The target is a polysaccharide deacetylase family protein from Segatella copri, possibly one domain of it. Enzymes of this family remove acetyl groups from carbohydrates.

Target sequence: MLDVLKKHQVKASFFVIGKNITQESAKVMIRAQKEGHDIENHSLTHSPMSQLSADSIRYEVKTTSSLVKKYVGKSPVFFRPPYINVNQTMYDNICLGFICGEGCEDWIS

The binder is a 79-residue minibinder, and this is the first baseline:

Starting binder sequence: QREFDRFLPEVLREARRLARRLKLEGFPFIILYRSGGQLWIVDIDVDSDTVRPAPLSAASLRRLTPDPAIRRALVRRFQ

Co-folded model of the target and the binder:
Amino acid sequence: MLDVLKKHQVKASFFVIGKNITQESAKVMIRAQKEGHDIENHSLTHSPMSQLSADSIRYEVKTTSSLVKKYVGKSPVFFRPPYINVNQTMYDNICLGFICGEGCEDWIS
Amino acid sequence: QREFDRFLPEVLREARRLARRLKLEGFPFIILYRSGGQLWIVDIDVDSDTVRPAPLSAASLRRLTPDPAIRRALVRRFQ
């Protein structure tokens, strides 16, 4: 996949789930960062986070951000909520920029 | 203008191969692709077989994020 992106001279932001980070996928993340792609946060367990407590929300986000920083040397600045599942508690307790995909605009109104 | 129509299937096919090989659950990513003097924002999620290309605009950015400051930062980041 990274070869296809390089062939077409495009950059991507990848949103990674912390529980999917292994030694093998970390090598892919490191290469992506070296090639100018961003590695961003997609929770720890891919759970519907609007059902979680504030502490659990923070744990999901901080754990994955720490893993990404450990492997690629840079902390995520964007967060993509699993299932486009958002509420005010998440907004209040996640300091990363939300990238929700289709449907997030309804959360504000 | 049809250039990304050939590119997107190739990217999605390779993303599916990677997700299966690494046993990833959910593999969303966003690309910014320039074709025909137009910037396109493409939202891709392998887990749901979703590919959503759209011209870069206020509307397509609002669909990605509710925060206008983040929409501006996102555009700046993909330049």

The target's site mixes several surfaces. One is greasy, built from M1, V4, L5, V10 and F14, with K7 and H8 close by. Beside it runs a strand whose backbone can pair with a binder strand, at S13 and F15. Charged residues are scattered around: K19, E24, D38, E40, R80 and E102. A further patch holds F78, G97, F98 and I99. The starting binder lays helix 1 over the greasy surface, pairs strand 1 with the target strand, and sets helices 2 and 3 against the last patch.

No one has measured binding here: every structure and every effect below is a structure prediction model's output. Each variant carries one mutation and is compared with the baseline, which changes only when a variant is predicted to beat it.

Variant 1: I30M

Problem: I30, in the binder's strand 1, pairs its backbone with the target's S13 and packs against F15. Does I30M reduce binding to the target?

Solution: No, predicted binding holds, and the baseline stays. M30 keeps both the backbone pairing and the F15 packing. Probably one flexible, greasy side chain simply stands in for another.

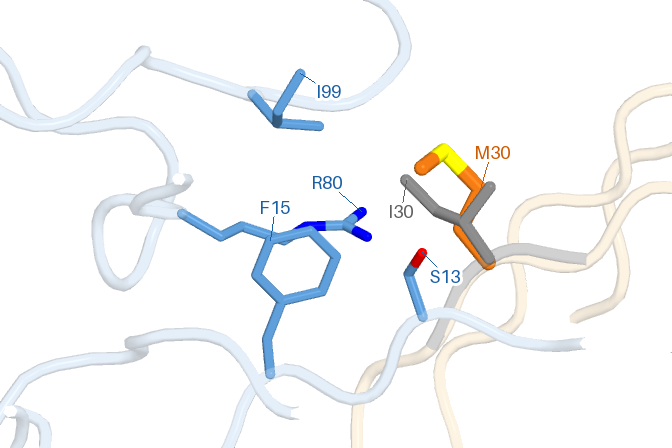
I30M on the binder, old side chain gray and new one orange, with target residues S13, F15, R80 and I99 in blue. In every panel, a dashed line is a polar contact in that particular model; the text follows the consensus of the predictions, so the two can differ.

Variant 2: E14L

Problem: E14, in helix 1, packs on the target's M1 and V4. Before I put E14L on the order sheet, tell me: does it hurt binding to the target?

Solution: No, the model calls it essentially neutral, so the baseline is unchanged. L14 still packs on M1 and V4. Nearby, E10 loses its salt bridge with the target's K7, while K23 gains contacts with N20. E14's charge has no partner on the target, which may be why losing it costs nothing.

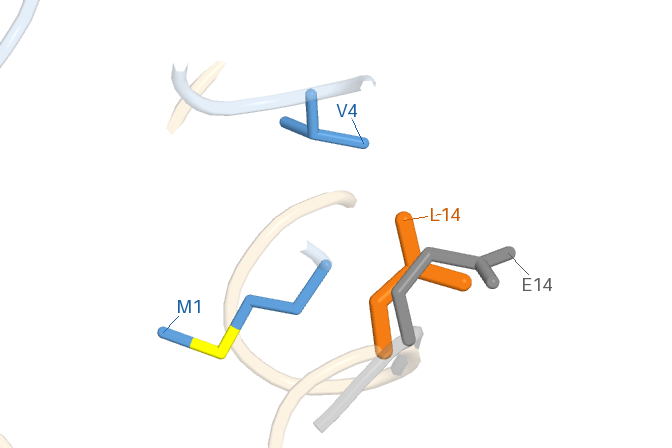
E14L on the binder, beside target residues M1 and V4.

Variant 3: R77Q

Problem: R77, in helix 3, forms salt bridges with the target's D38 and E40 and packs on D38 and F78. Does binding survive R77Q intact?

Solution: Yes, intact, as far as the model can tell; the baseline stays. Q77 keeps only a hydrogen bond to D38. Glutamine has no charge but is still polar, and that may be enough here.

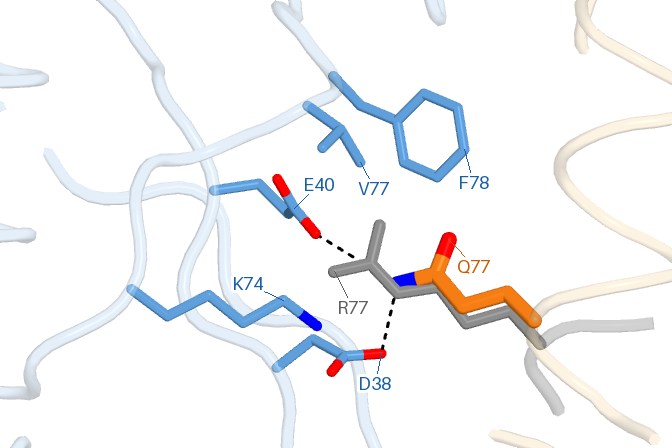
R77Q on the binder, with target residues D38, E40, K74, V77 and F78.

Variant 4: F78A

Problem: The binder's own F78, in helix 3, sits near the target's K11 and S13 without a firm contact. I'm worried F78A might wreck binding. Should I be?

Solution: No, it is predicted to leave binding alone, and the baseline stands. A78 has no steady contact with the target, though L32 gains a backbone hydrogen bond with K11. The large ring was doing little at the interface, so there was probably little to lose.

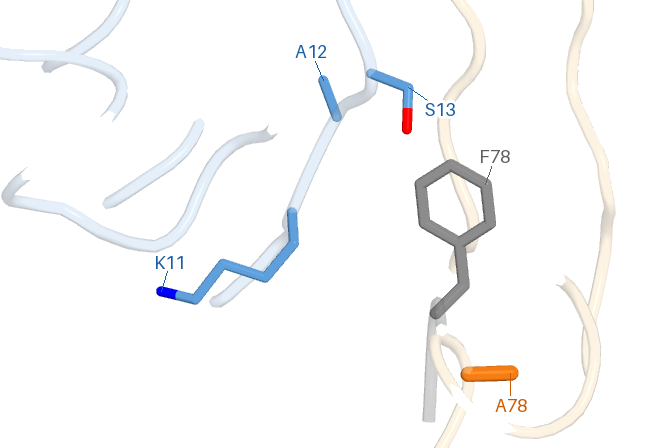
F78A on the binder, near target residues K11, A12 and S13.

Variant 5: D43A

Problem: D43, in strand 2, makes a salt bridge with the target's R80. Does D43A make this binder a better binder?

Solution: No, the prediction is that it's no different, so D43 stays in the baseline. A43 touches nothing steadily, and the salt bridge is gone. Elsewhere V11 now packs on L5 and L64 on I99, while P66 lets go of I108. The salt bridge seems dispensable, and small alanine is unlikely to get in the way.

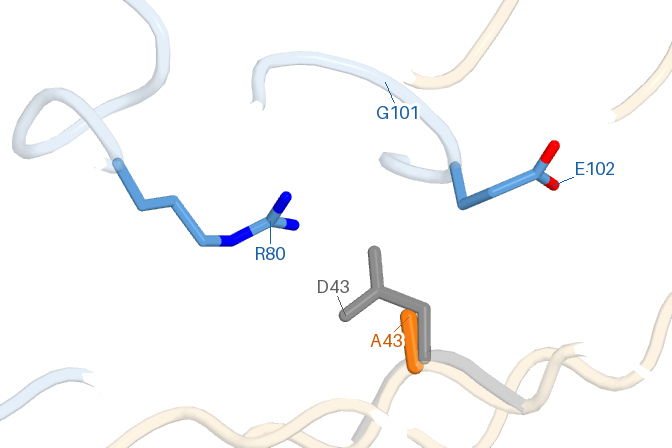
D43A on the binder, with target residues R80, G101 and E102.

Variant 6: R63H

Problem: R63, in helix 2, pairs its backbone with the target's E102 and packs on it too. Does R63H reduce binding to the target?

Solution: No, binding is expected to hold, and the baseline carries on. H63 stays near G101, E102, C104 and E105 but makes no firm contact. The contacts don't explain why this loss goes unpunished.

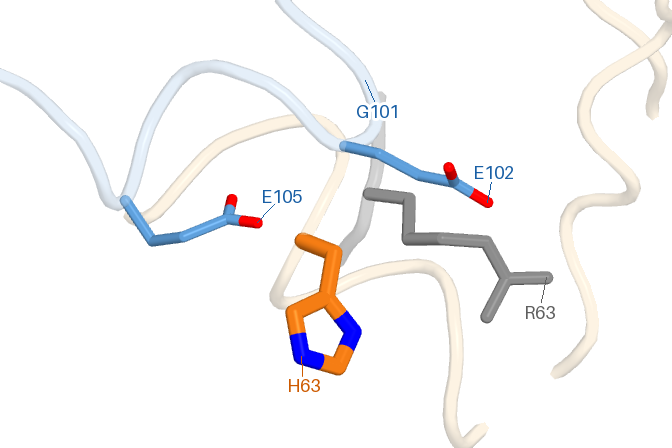
R63H on the binder, near target residues G101, E102 and E105.

Variant 7: R77K

Problem: Back to R77, with its salt bridges to the target's D38 and E40 and its packing on D38 and F78. Before I order R77K, tell me: does it hurt binding?

Solution: No, it's predicted to be about neutral, and the baseline keeps R77. K77 holds the D38 salt bridge but drops E40 and F78. Elsewhere, L64 now packs on I99 and P66 on C104. Lysine keeps the positive charge, which likely preserves the link to D38.

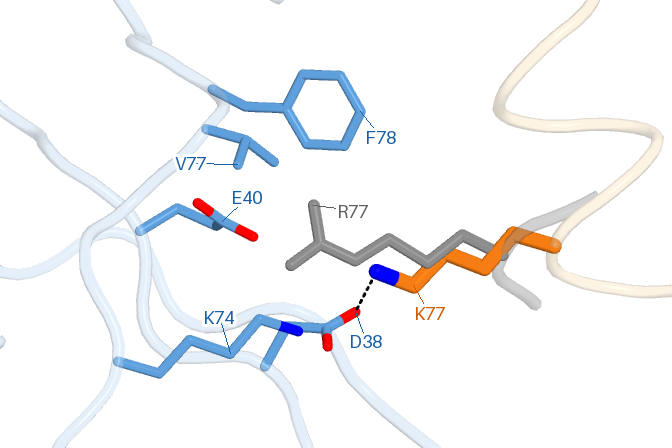
R77K on the binder, with target residues D38, E40, K74, V77 and F78.

Variant 8: D43I

Problem: D43 still holds its salt bridge with the target's R80. Does binding survive D43I intact?

Solution: No, it weakens in the prediction, so the baseline stays. The model can't place this complex with confidence, so there are no new contacts to read. Losing the salt bridge can't be the whole story, since D43A loses it too at no predicted cost. Isoleucine's greasy bulk beside a charged arginine is the likelier problem.

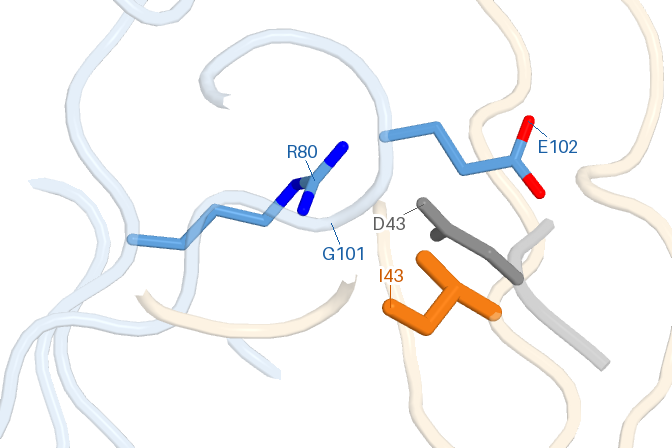
D43I on the binder, with target residues R80, G101 and E102.

Variant 9: P28T

Problem: P28, at the start of strand 1, pairs its backbone with the target's F15 and packs on H42 and R80. I'm worried P28T might wreck binding. Should I be?

Solution: No, the model expects it to improve binding. P28T joins the baseline. T28 keeps the F15 pairing and the H42 packing, and adds a hydrogen bond to R80. Threonine has a polar group to offer the arginine where proline has none, which probably helps. L32 also gains a backbone hydrogen bond with K11, while F7 loses its packing on L5.

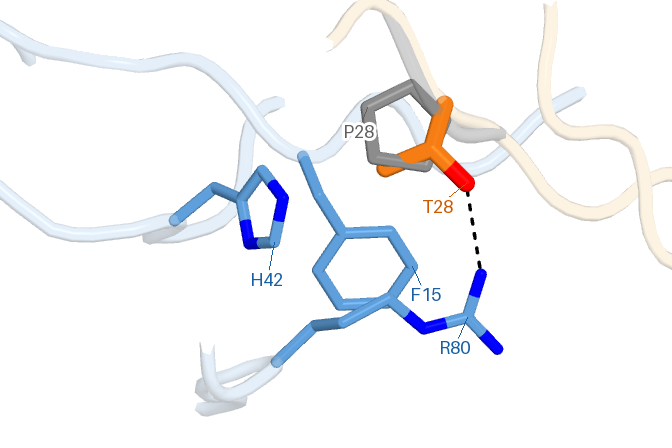
P28T on the binder, with target residues F15, H42 and R80.

Variant 10: L32Y

Problem: L32, in strand 1, touches the target only through a backbone hydrogen bond with K11. Does L32Y make this binder a better binder?

Solution: Yes, by prediction it does, and the baseline now carries both P28T and L32Y. Y32 keeps the K11 pairing, packs on A12 and S13, and hydrogen-bonds to S13. Tyrosine is both large and polar-tipped, so it can plausibly cover the strand and bond to the serine as well.

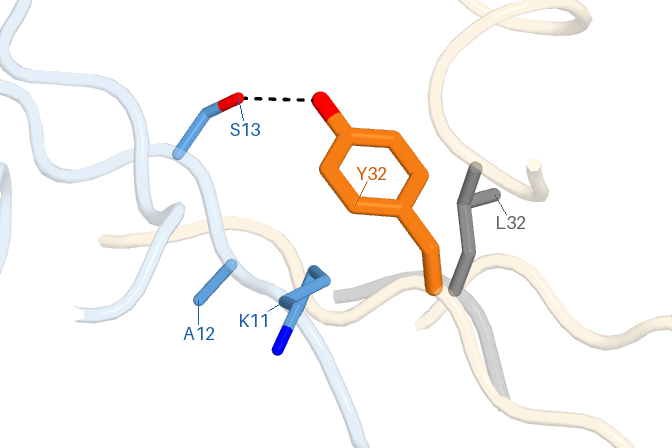
L32Y on the binder, against target residues K11, A12 and S13.

Variant 11: L22N

Problem: L22, in helix 1, packs on the target's E24, S25 and V28. Does L22N reduce binding to the target?

Solution: Yes, and by a large margin in the prediction; the baseline keeps L22. N22 has no steady target contact. Losses spread to F7, which leaves V4, and to E25, which drops both K19 and N20. Asparagine is shorter and more polar, so it probably can't replace leucine's packing.

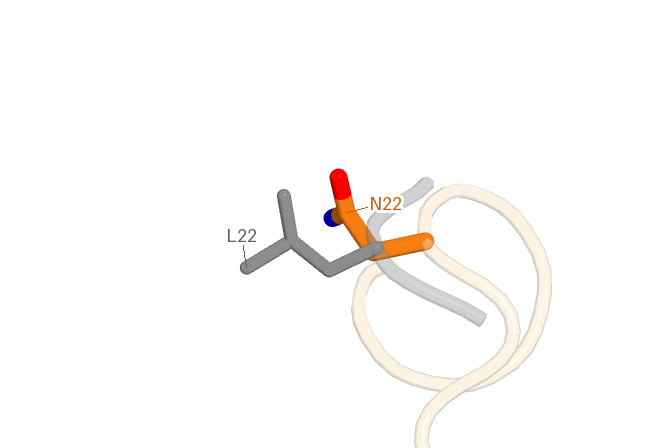
L22N, with the old binder laid onto the new pose; no target residue is close enough to be drawn.

Variant 12: P9A

Problem: P9, in helix 1, makes no steady contact with the target. Before P9A goes on the order sheet: does it hurt binding?

Solution: No, it's computed to be essentially neutral, and the baseline is unchanged. A9 makes no steady contact either. A few contacts shift elsewhere, with some gained and some lost. With no contact here to begin with, the position likely matters little to the target.

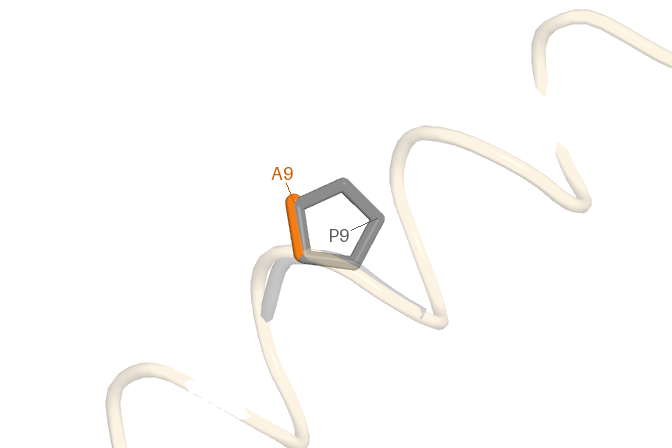
P9A on the binder; no target residue is close enough to be drawn.

Variant 13: G26I

Problem: G26, in the loop before strand 1, lies near the target's F15, I17, H42 and H46 without gripping any of them. Does binding survive G26I intact?

Solution: No, it is predicted to weaken severely, so G26 stays. I26 finds no steady contact, and its neighbors suffer: L24 loses N20 and E25 loses K19. F7 also comes off V4. Glycine has no side chain, so isoleucine's bulk probably doesn't fit in this spot.

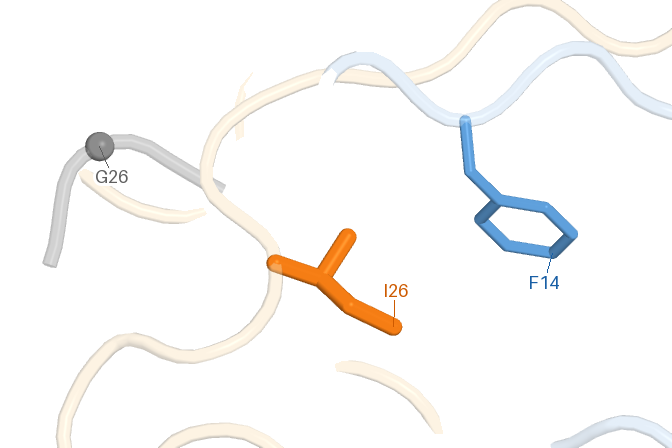
G26I, with the old binder laid onto the new pose, near target residue F14.

Variant 14: A15L

Problem: A15, in helix 1, comes close to the target's M1 without packing firmly. I'm worried A15L might wreck binding. Should I be?

Solution: Yes, binding is predicted to worsen badly, and the baseline keeps A15. L15 does pack on M1, but F7 loses V4, L22 loses V28 and E25 loses K19. The larger side chain probably pushes the helix away from its better contacts.

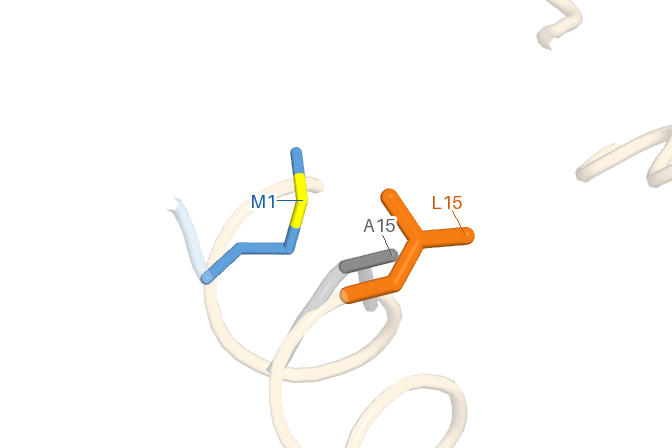
A15L on the binder, with target residue M1.

Variant 15: I31V

Problem: I31, in strand 1, packs on the target's V10. Does I31V make this binder a better binder?

Solution: Yes, according to the model. The baseline now carries P28T, L32Y and I31V. V31 packs on V10 just as before, so its own contact doesn't explain the gain. Around it, E10 hydrogen-bonds to H8, I30 packs on R80 and Y33 packs on H8. Perhaps the slightly smaller side chain lets these neighbors settle.

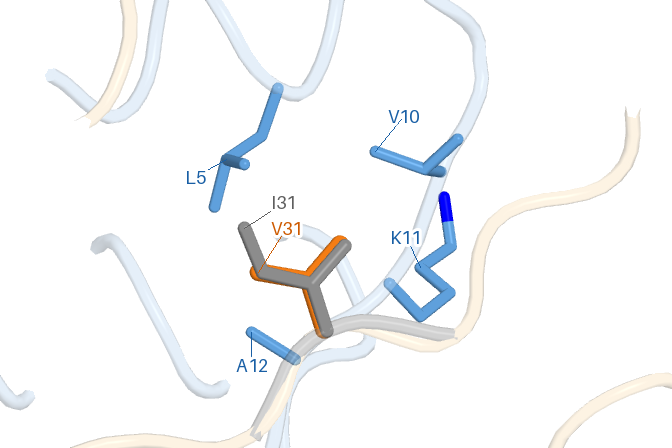
I31V on the binder, with target residues L5, V10, K11 and A12.

Variant 16: L22N

Problem: The same mutation returns, now on a baseline with V31. L22 again packs on the target's E24, S25 and V28. Does L22N reduce binding this time?

Solution: Yes, again by a large predicted margin, and L22 stays. N22 still has no steady contact. F7 loses V4, L18 loses V28 and L24 loses N20. The same inference holds: a polar side chain makes a poor substitute for leucine's packing.

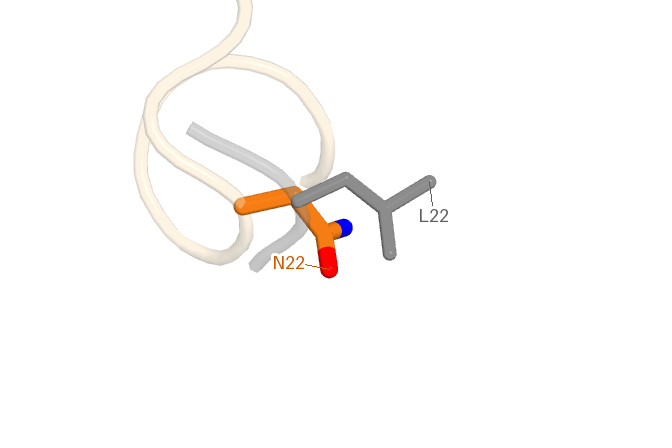
L22N on the newer baseline, with the old binder laid onto the new pose; no target residue is close enough to be drawn.

Variant 17: E25Q

Problem: E25, in the loop after helix 1, makes a salt bridge with the target's K19, and its backbone hydrogen-bonds to N20. Before I order E25Q, tell me: does it hurt binding?

Solution: No, the prediction is essentially neutral, and the baseline keeps E25. Q25 has no charge, so the salt bridge goes, but the backbone bond to N20 remains. That bond may be what matters more here. R21 also picks up a salt bridge with E24.

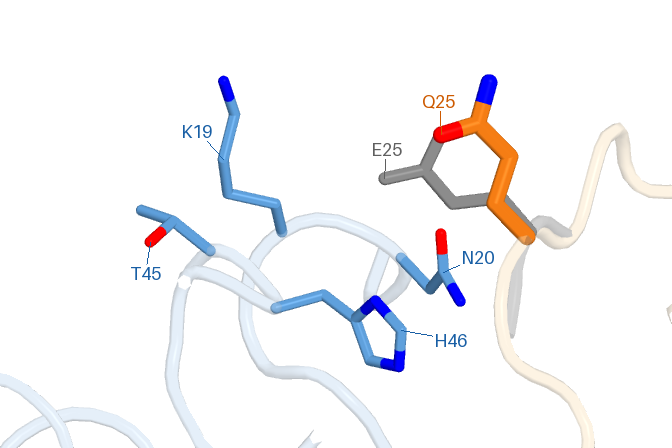
E25Q on the binder, with target residues K19, N20, T45 and H46.

Variant 18: T28P

Problem: T28 pairs its backbone with the target's F15, packs on H42 and hydrogen-bonds to R80. Does binding survive T28P, a return to the original proline?

Solution: No, it weakens in the prediction, so T28 stays. P28 keeps the F15 pairing and packs on H42 and R80, but the hydrogen bond to R80 is gone. Proline's side chain has no polar group to replace it, which is the likely reason.

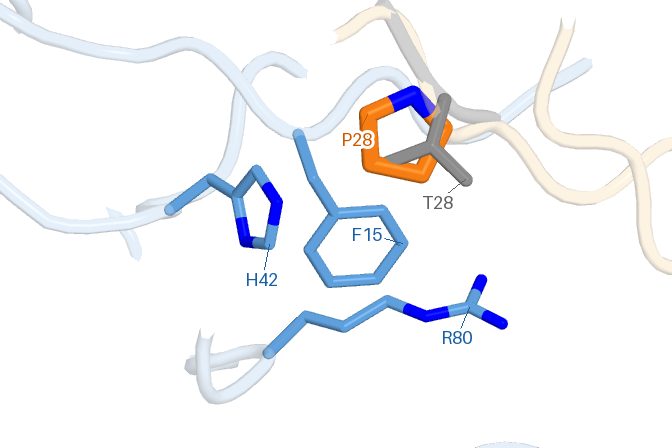
T28P on the binder, with target residues F15, H42 and R80.

Variant 19: F7H

Problem: F7, in helix 1, packs on the target's V4, L5, H8 and V10. I'm worried F7H might wreck binding. Should I be?

Solution: Yes, binding is predicted to worsen, and the baseline keeps F7. H7 packs only on H8. F4 picks up H8 and V10, but E10 loses both K7 and H8. Histidine is more polar than phenylalanine, so it probably suits this greasy surface less well.

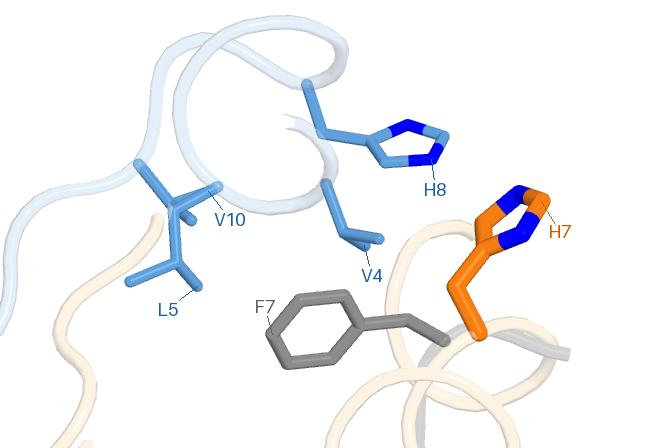
F7H on the binder, with target residues V4, L5, H8 and V10.

The best design overall is the last baseline: the starting binder plus P28T, I31V and L32Y. It is predicted to be far better than the start.

Final binder sequence: QREFDRFLPEVLREARRLARRLKLEGFTFIVYYRSGGQLWIVDIDVDSDTVRPAPLSAASLRRLTPDPAIRRALVRRFQ

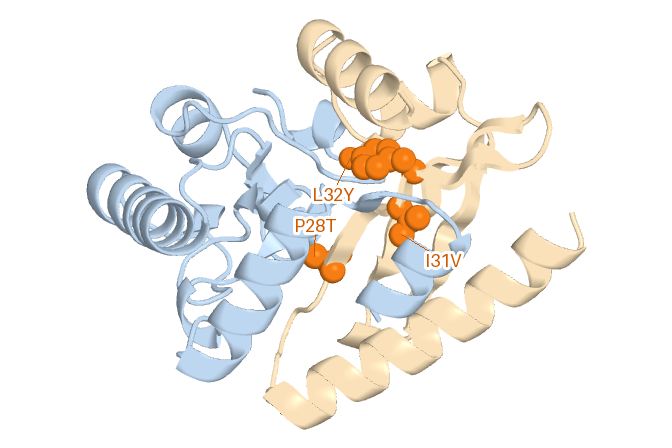
The whole final complex, target pale blue and binder pale orange, with the changed side chains at T28, V31 and Y32 as orange spheres.

What this target wants from a binder

The predictions favor a greasy helix 1. Position 7 wants a phenylalanine on the target's V4, L5, H8 and V10; histidine does worse. Position 22 wants leucine on E24, S25 and V28; asparagine fails badly on two baselines. Keep position 15 as small as alanine and position 26 as glycine, because the bulky residues tried there cost far more than they bring.

Strand 1 carries all the gains. Position 28 favors threonine, which can hydrogen-bond to the target's R80, over proline, and the swap was tested in both directions. Position 32 favors tyrosine, which packs on A12 and S13 and bonds to S13. Position 31 favors valine over isoleucine against V10, for reasons the contacts leave open. Position 30 accepts isoleucine or methionine.

The charged edges are more forgiving. Position 77 can be arginine, lysine or glutamine, all of which still reach D38. Position 25 accepts glutamate or glutamine. Position 43 tolerates aspartate or alanine near R80, but avoid isoleucine there. The swaps tried at 9, 14, 63 and 78 make little predicted difference.

The binder's T65, I70 and L74 also touch the target's patch around F78 and I99, but no variant tests them, so their importance stays open.